# Nanobody mutations at the surface of an ArsR family regulator

The target was an ArsR family transcriptional regulator from the Erythrobacter/Porphyrobacter group.

Target sequence: MSLAAAAAAQLLTIQRLEVLQLLADQPSGSANDAALCEALNAMSHVVSRDRMRELLFWLQAQGALHVLDLRMSSGMIVATLTERGHDIARGRSRIAGVAAIDGREA

Starting nanobody, numbered sequentially like the target: QVQLVESGGGVVQPGRSLRLSCAASGSISSIRLMGWYRQAPGKQRELVASINLRVGYTNYADSVKGRFTISRDNSKNTMYLQMNSLKPEDTAVYYCYALVLQLSEDGGFKFDKYWGQGTQVTVSS

Here is the predicted structure of the unmutated complex.
Amino acid sequence: MSLAAAAAAQLLTIQRLEVLQLLADQPSGSANDAALCEALNAMSHVVSRDRMRELLFWLQAQGALHVLDLRMSSGMIVATLTERGHDIARGRSRIAGVAAIDGREA
Amino acid sequence: QVQLVESGGGVVQPGRSLRLSCAASGSISSIRLMGWYRQAPGKQRELVASINLRVGYTNYADSVKGRFTISRDNSKNTMYLQMNSLKPEDTAVYYCYALVLQLSEDGGFKFDKYWGQGTQVTVSS
């Protein structure tokens, strides 16, 4: 793996954690892909809608969230944390491919 | 309700270094990201560097990569920008910046932005 590819993979793990943390800050544990993009962009992580959707589907495959796909009706997808997703966002458990929370708990 | 106070600006010759400081006070536990923007005369304010306070990720403008380093001292609620190998094109007012995430009533995200007063950095021979 090249140094550039390793850096991109590390950045992706950080973005995945940030998405879980943004969802965990919502009372419902839910947000749509456009809102999540806006939040990451505000934090200087420029992420396209397509990249956000890839992130969300990957996190669903890990059991960290559920995706409700409304692309045919309202043009968005909605992500909702599972109990596992909440645990990862708060540092109570770990999953390969998601960055560790600073301060030990990995 | 975040107050940001910058210091460390000045006039220096090309090739020299400066260290900017930004002290944060108020509701600082809610800050998600801190960073530095700069604005040269006649130009738009641009991001220089930022640090995500929850994961420690840093981001830099291409024009400063390898020369500038953002860091923070959690015990003092202070963020720093070490600026090495300064160039005339780095001349600008540098603003400390903080981003606070708040929950919106409609279930979305609301981001409150806070700015310092700015500190002048001038690089000239």
């Amino acid at each position: 793996m090249s140094l550039a590819a390793a850096a991109a993979a590390q950045l992706l793990t950080i973005q995945r954690l940030e998405v879980l943390q943004l969802l965990a800050d919502q009372p419902s544990g839910s947000a749509n892909d456009a809102a999540l993009c806006e939040a990451l962009n505000a934090m200087s992580h420029v992420v396209s809608r397509d990249r956000m959707r890839e992130l969300l589907f990957w996190l669903q495959a890990q059991g960290a969230l559920h995706v409700l796909d409304l692309r045919m009706s309202s043009g968005m997808i909605v992500a909702t944390l599972t109990e596992r997703g909440h645990d990862i966002a708060r540092g109570r458990s770990r999953i390969a491919g998601v960055a560790a929370i600073d301060g030990r708990e990995a | 309700q975040v107050q940001l106070v910058e210091s460390g600006g000045g006039v220096v010759q090309p090739g020299r270094s400066l260290r900017l400081s930004c002290a944060a006070s108020g509701s600082i536990s809610s800050i998600r990201l801190m960073g530095w923007y700069r604005q040269a005369p006649g130009k738009q304010r641009e991001l220089v560097a930022s640090i995500n306070l929850r994961v420690g990720y840093t981001n830099y403008a291409d024009s400063v990569k390898g020369r500038f380093t953002i860091s923070r001292d959690n015990s003092k609620n202070t963020m720093y920008l070490q600026m090495n190998s300064l160039k005339p094109e780095d001349t600008a007012v540098y603003y400390c910046y903080a981003l606070v995430l708040q929950l919106s009533e409609d279930g979305g995200f609301k981001f409150d932005k806070y700015w310092g007063q700015g500190t002048q950095v001038t690089v000239s021979s």

Every structure and outcome here reflects a model's prediction of the interface, and none was measured in a laboratory.

## The Asp25 region and the CDR3 face

Round 1 applied Arg54→Thr, Phe109→Tyr and Phe111→Leu to the starting nanobody, the initial reference. Arg54, in CDR2, had formed a salt bridge with target Asp25. In CDR3, Phe109 had covered target Leu22, Gln26, Ala31, Ala35, Leu36 and Ala39, and Phe111 had touched Ala39 and Ala42. Under these mutations, predicted affinity moved sharply downward. No reliable pose emerged, leaving the cause unresolved.

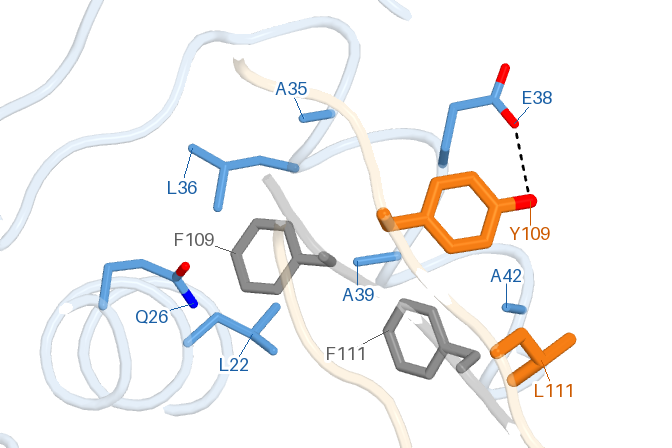
Phe109→Tyr and Phe111→Leu near target Leu22, Ala39 and Ala42, with old side chains gray, new ones orange and target residues blue. These views use one predicted model apiece and draw its polar contacts as dashes; a bond that most other predictions lack is treated as absent in the text.

Round 2 combined Asn59→Tyr in CDR2 with Leu101→Tyr in CDR3. Asn59 had grazed target Ser44, and Leu101 had rested against target Asp25. Predicted affinity for the target held steady, and the reference stayed. Tyr59 found no lasting partner, while Tyr101 simply inherited leucine's contact.

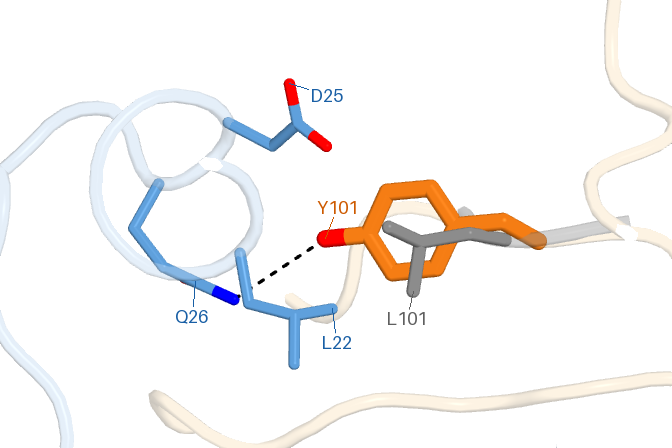
Leu101→Tyr beside target Leu22, Asp25 and Gln26.

Round 3 paired Leu33→Asn in CDR1 with Gly107→Phe in CDR3. Leu33 had touched target Met43, and Gly107 had brushed target Gln26 and Ser30. The prediction classed the mutant as affinity-neutral, and it was set aside. Asn33 kept Met43 and hydrogen-bonded to its backbone. Phe107 lay against target Ser30, Ala31 and Val78 and made a backbone hydrogen bond with Asn32. Why these additions brought no gain was unclear.

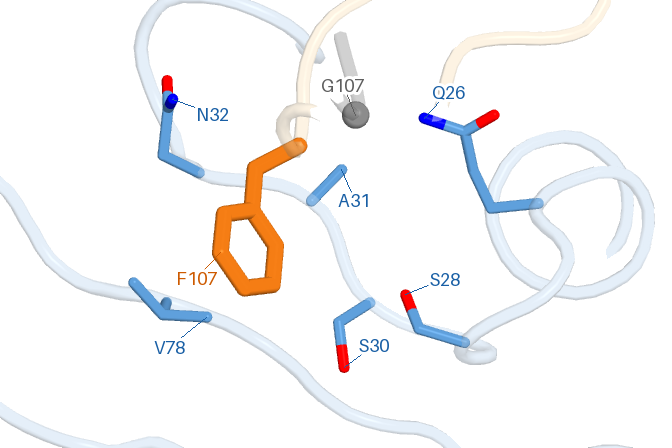
Gly107→Phe near target Ser30, Ala31, Asn32 and Val78, with the old binder overlaid on the new pose.

Round 4 introduced Tyr57→Trp and Phe109→Leu. Tyr57, in CDR2, had contacted target Leu11, Ile14 and His45, while Phe109 had spanned its broad patch. Predicted affinity did not move, so neither was kept. Trp57 retained the same partners and Leu109 only Ala35; binder Phe111 gained target Glu38, and Leu101 left Asp25. The ring at 109 therefore seemed dispensable.

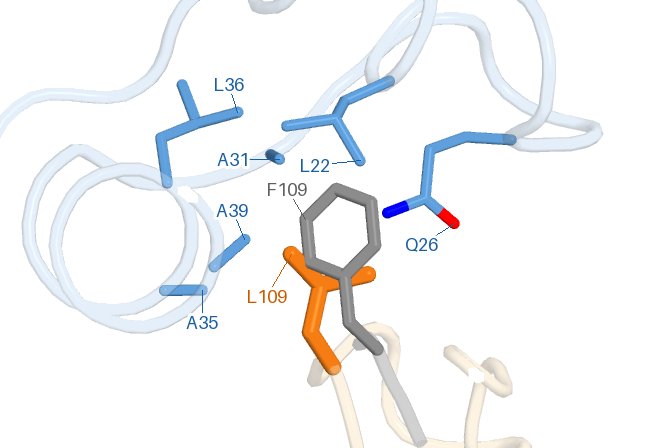
Phe109→Leu near target Leu22, Ala31, Ala35 and Ala39.

Round 5 tried Asn59→Phe with Leu101→Tyr, replacing the residues beside target Ser44 and Asp25. Under this pair, predicted affinity held steady and the reference remained. Phe59 made no stable contact. Tyr101 kept Asp25 and hydrogen-bonded to target Gln26, and binder Val55 reached Glu18, apparently without net benefit.

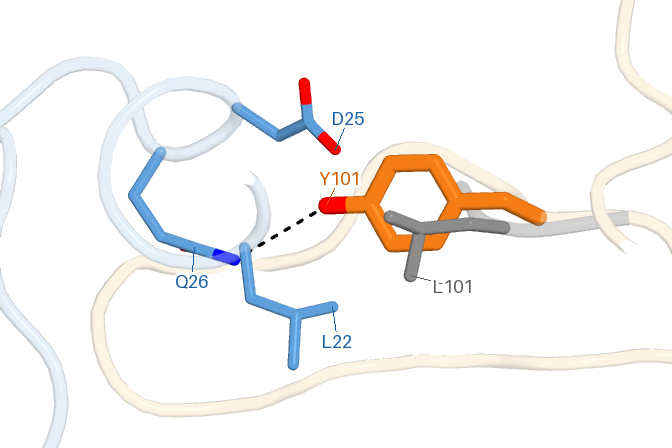
Leu101→Tyr with target Leu22, Asp25 and Gln26.

Round 6 made Arg54→Phe and Phe109→Ile, at the bridge to target Asp25 and the patch around Ala35. The mutant was classified as reducing predicted affinity and was dropped. Its pose was too uncertain to read. Since leucine had been tolerated at 109, the missing arginine was the likelier cause.

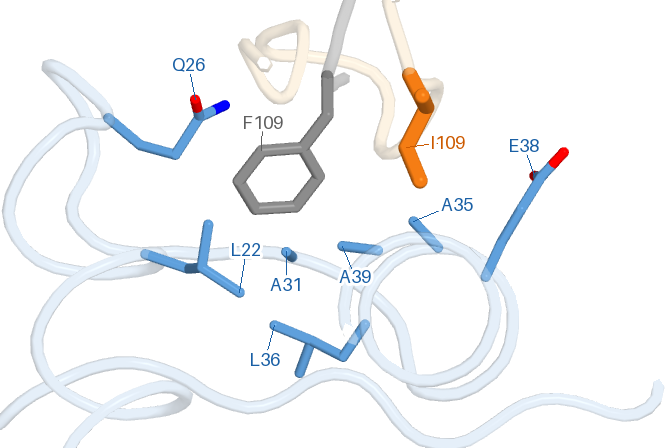
Phe109→Ile near target Leu22, Ala31, Ala35 and Leu36.

Round 7 brought Leu101→Phe and Phe111→Ile. Leu101 had touched target Asp25, and Phe111 target Ala39 and Ala42. Predicted affinity moved upward, and this design became the reference. Phe101 now sat against target Leu22, Ala39 and Met43, while Ile111 met Glu38 and Ala42. A hydrophobic ring plausibly suited that nonpolar surface, whereas tyrosine, with its hydroxyl, had stayed by Asp25. The contribution of Ile111 could not be separated.

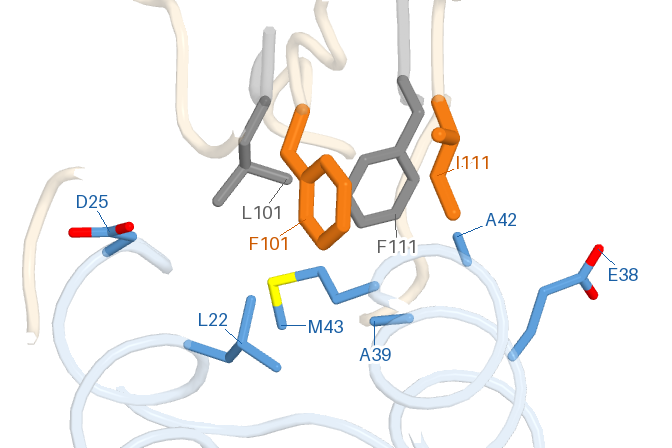
Leu101→Phe and Phe111→Ile among target Leu22, Glu38, Ala39, Ala42 and Met43.

Round 8 changed CDR3 through Gln102→Arg and Leu103→Pro. Gln102 had lacked a regular partner, and Leu103 had leaned on target Asp25. Predicted affinity for the target went up, and both were carried forward. Arg102 also lacked a partner, while Pro103 met target Gln26 and Pro27. Proline restricts the backbone and may have steadied the loop.

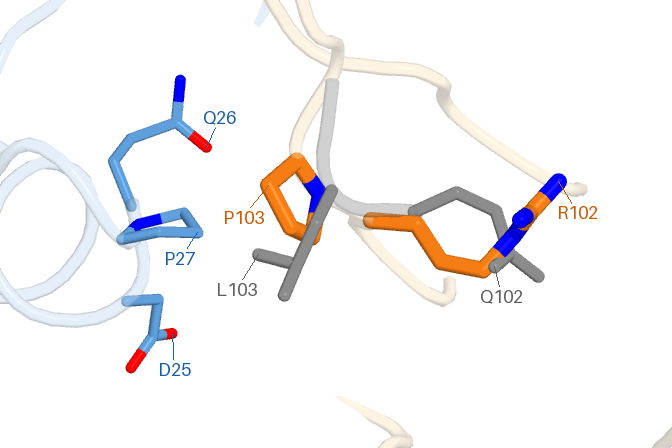
Leu103→Pro and Gln102→Arg near target Asp25, Gln26 and Pro27.

## CDR2 and the helix around Glu18

Round 9 combined Asn52→His, Arg54→Tyr and Leu99→Phe. In CDR2, Asn52 had hydrogen-bonded to target Glu18 and Arg54 had paired with Asp25; Leu99, in CDR3, had touched target Ala42. The prediction classed the mutant as strongly affinity-reducing, and it was discarded. His52 kept Glu18 and added target Met43 and His45. Tyr54 turned to target Asp102 and Arg104, Phe99 only skimmed Ala42, and binder Arg32 came near the like-charged target Arg90. New contacts apparently could not offset this rearrangement and the lost bridge.

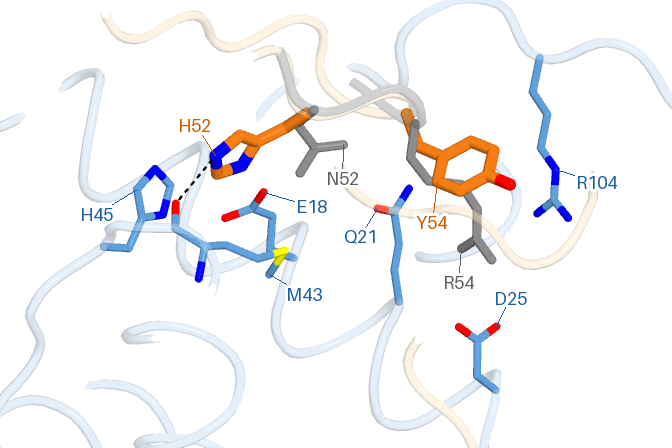
Asn52→His and Arg54→Tyr with target Glu18, Asp25, Met43, His45 and Arg104.

Round 10 tested Arg54→Asp and Phe109→Gly, again at the partners of target Asp25 and the Ala35 patch. Predicted affinity moved far downward, leaving the reference unchanged. Asp54 bridged to target Arg90 but placed negative charge beside Asp25. Gly109 hardly reached the patch, and binder Gly108 lost its backbone hydrogen bond to target Gln26. Repulsion and lost packing probably both mattered.

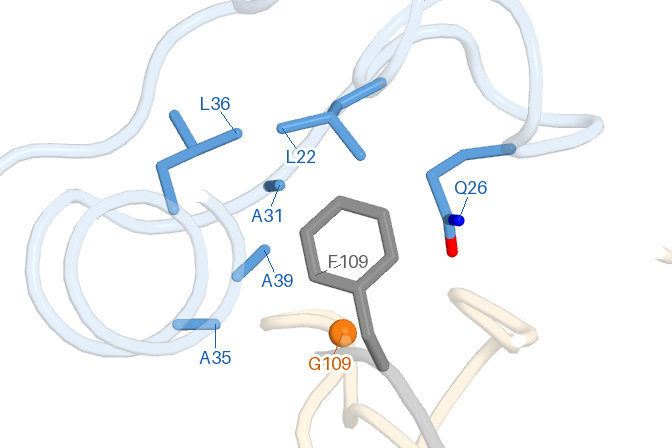
Phe109→Gly near target Leu22, Gln26, Ala35 and Leu36.

Round 11 paired Val55→Ile in CDR2 with Asp106→Gly in CDR3. Val55 had touched target Leu17, and Asp106 had made no consistent contact. Under these mutations, predicted affinity went up, giving a new reference. Ile55 extended across target Ile14, Leu17 and Glu18, and the Gly106 backbone hydrogen-bonded to target Asn32. Extra hydrophobic reach, glycine's backbone freedom, or both could have helped.

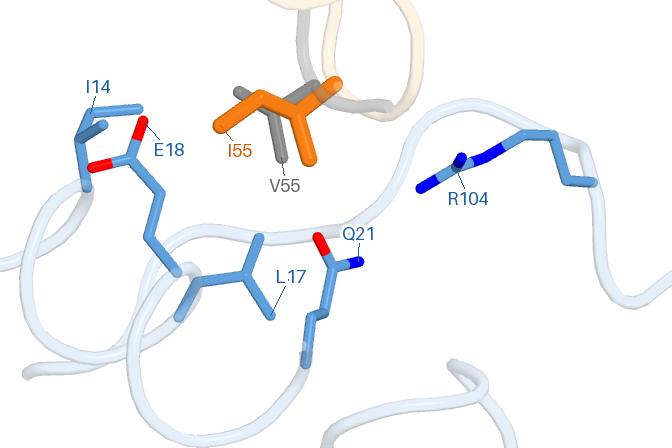
Val55→Ile beside target Ile14, Leu17 and Glu18.

## Met43, Gln26 and their neighbours

Round 12 introduced Leu33→Ile and Gly108→Phe. Leu33 had contacted target Met43, and the Gly108 backbone had bonded to target Gln26. The mutant was predicted to be affinity-neutral and was not retained. Both interactions survived, but the ring added no partner. Binder Gly106 lost target Asn32, Ile55 lost Glu18 and Arg32 lost Leu22, seemingly at little cost.

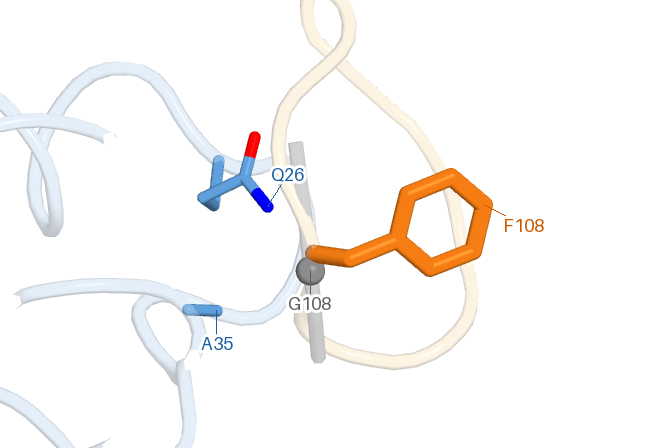
Gly108→Phe beside target Gln26 and Ala35.

Round 13 applied Tyr57→Val and Phe109→Ile. Tyr57 had met target Leu11, Ile14 and His45, and Phe109 still covered its original patch. Predicted affinity moved upward, and the pair entered the reference. Val57 touched only target Ile14, Ile109 touched Ala31 and Ala35, and Ile55 released Ile14. This shrinking footprint did not explain the gain. It did show that Ile109 was acceptable here, strengthening the case against Phe54 in round 6.

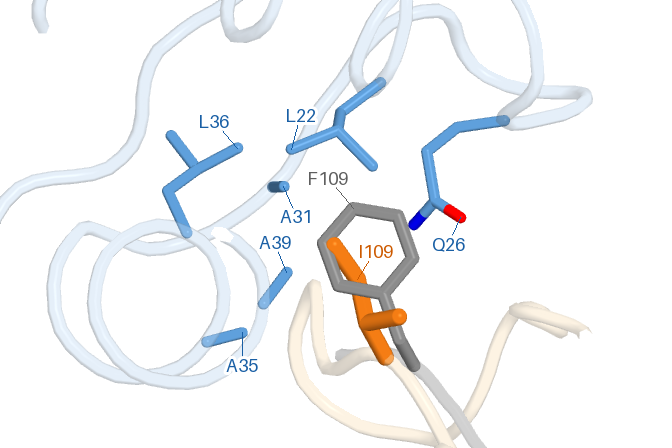
Phe109→Ile with target Leu22, Ala31, Ala35 and Ala39.

Round 14 made Arg32→Leu and Val57→Met. Binder Arg32, in CDR1, had also formed a salt bridge with target Asp25, and Val57 had touched target Ile14. Predicted affinity for the target went down steeply, and the reference stood. Leu32 lay against target Met43 and Met57 kept Ile14, while Ile55 lost Leu17 and Gly108 lost Gln26. Removing the charge pair was the likeliest cause, though it was not tested alone.

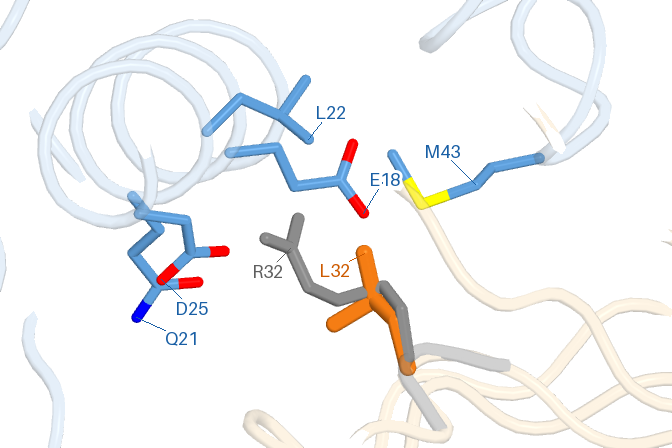
Arg32→Leu near target Leu22, Asp25 and Met43.

Round 15 combined Leu33→Lys and Phe101→Val. Both old residues had touched target Met43, and Phe101 had also covered Leu22 and Ala39. The mutant was classified as greatly reducing predicted affinity and was dropped. Lys33 only hydrogen-bonded to the Met43 backbone, and Val101 retained just Leu22. Binder Arg32 and Ile109 picked up some vacated surface, but Gly108 lost Gln26. Valine was probably too short, and charge may have suited this nonpolar patch poorly.

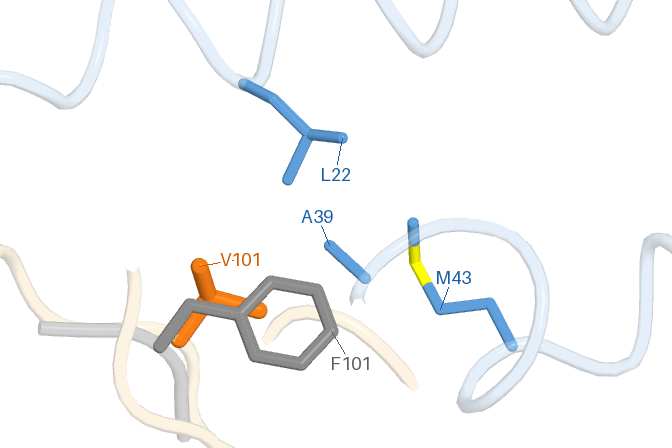
Phe101→Val facing target Leu22, Ala39 and Met43.

Round 16 tried Arg102→Lys and Gly108→Ala. Arg102 had by then been in faint contact with target Gln26, to which the Gly108 backbone bonded. Predicted affinity moved downward, and neither was kept. Both contacts persisted, so they offered no explanation. Phenylalanine had been tolerated at 108, which argued against simple crowding.

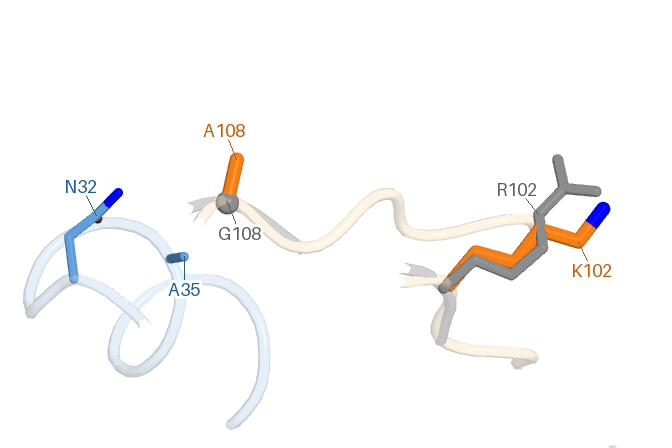
Gly108→Ala and Arg102→Lys with target Asn32 and Ala35.

Round 17 introduced Leu33→Val, Asn59→Ile and Gly107→Lys. Leu33 had touched target Met43, Asn59 had grazed Ser44, and the Gly107 backbone had come to bond with target Asn32. Under these mutations, predicted affinity went up, and all were adopted. Val33 kept Met43, and Ile59 settled against Ser44, which neither aromatic had done. Lys107 preserved the Asn32 bonds, lay along target Ser30 and Ala31, and hydrogen-bonded to Ser28. Its long chain and polar tip plausibly suited that strand, although the credit was shared.

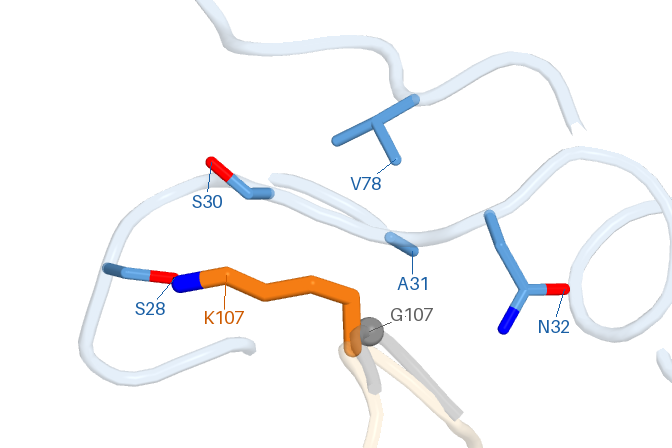
Gly107→Lys beside target Ser28, Ser30, Ala31 and Asn32.

## The whole interface

The round 17 design was the best overall, with a confidently modelled interface and predicted affinity far above that of the starting nanobody.

Final sequence: QVQLVESGGGVVQPGRSLRLSCAASGSISSIRVMGWYRQAPGKQRELVASINLRIGVTIYADSVKGRFTISRDNSKNTMYLQMNSLKPEDTAVYYCYALVFRPSEGKGIKIDKYWGQGTQVTVSS

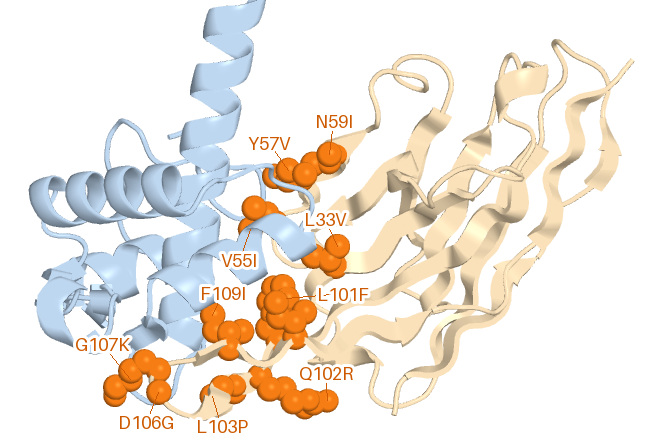
The final complex, with the target pale blue, the binder pale orange and side chains that differ from the start shown as orange spheres.

The predictions favored binder Arg32 and Arg54 paired with target Asp25, alongside Asn52 bonded to Glu18. They also favored Phe101 over target Leu22, Ala39 and Met43, surrounded by aliphatic residues: Val33 and Leu99 at Met43, Ile109 at Ala31 and Ala35, and Ile111 at Glu38, Ala39 and Ala42.

At the edges, the preferred design placed Ile55, Val57 and Ile59 against target Leu17, Ile14 and Ser44, respectively. In CDR3, it kept Arg102, set Pro103 against target Pro27, and used Gly106, Lys107 and Gly108 for backbone hydrogen bonds to target Asn32 and Gln26.

The predictions argued against replacing Arg32 or Arg54, bringing an acid near target Asp25, shrinking 101 while charging 33, or stripping 109 to glycine, though these mutations were only tested in combinations. Adding aromatic bulk at 57, 59, 107 or 108 brought no predicted advantage.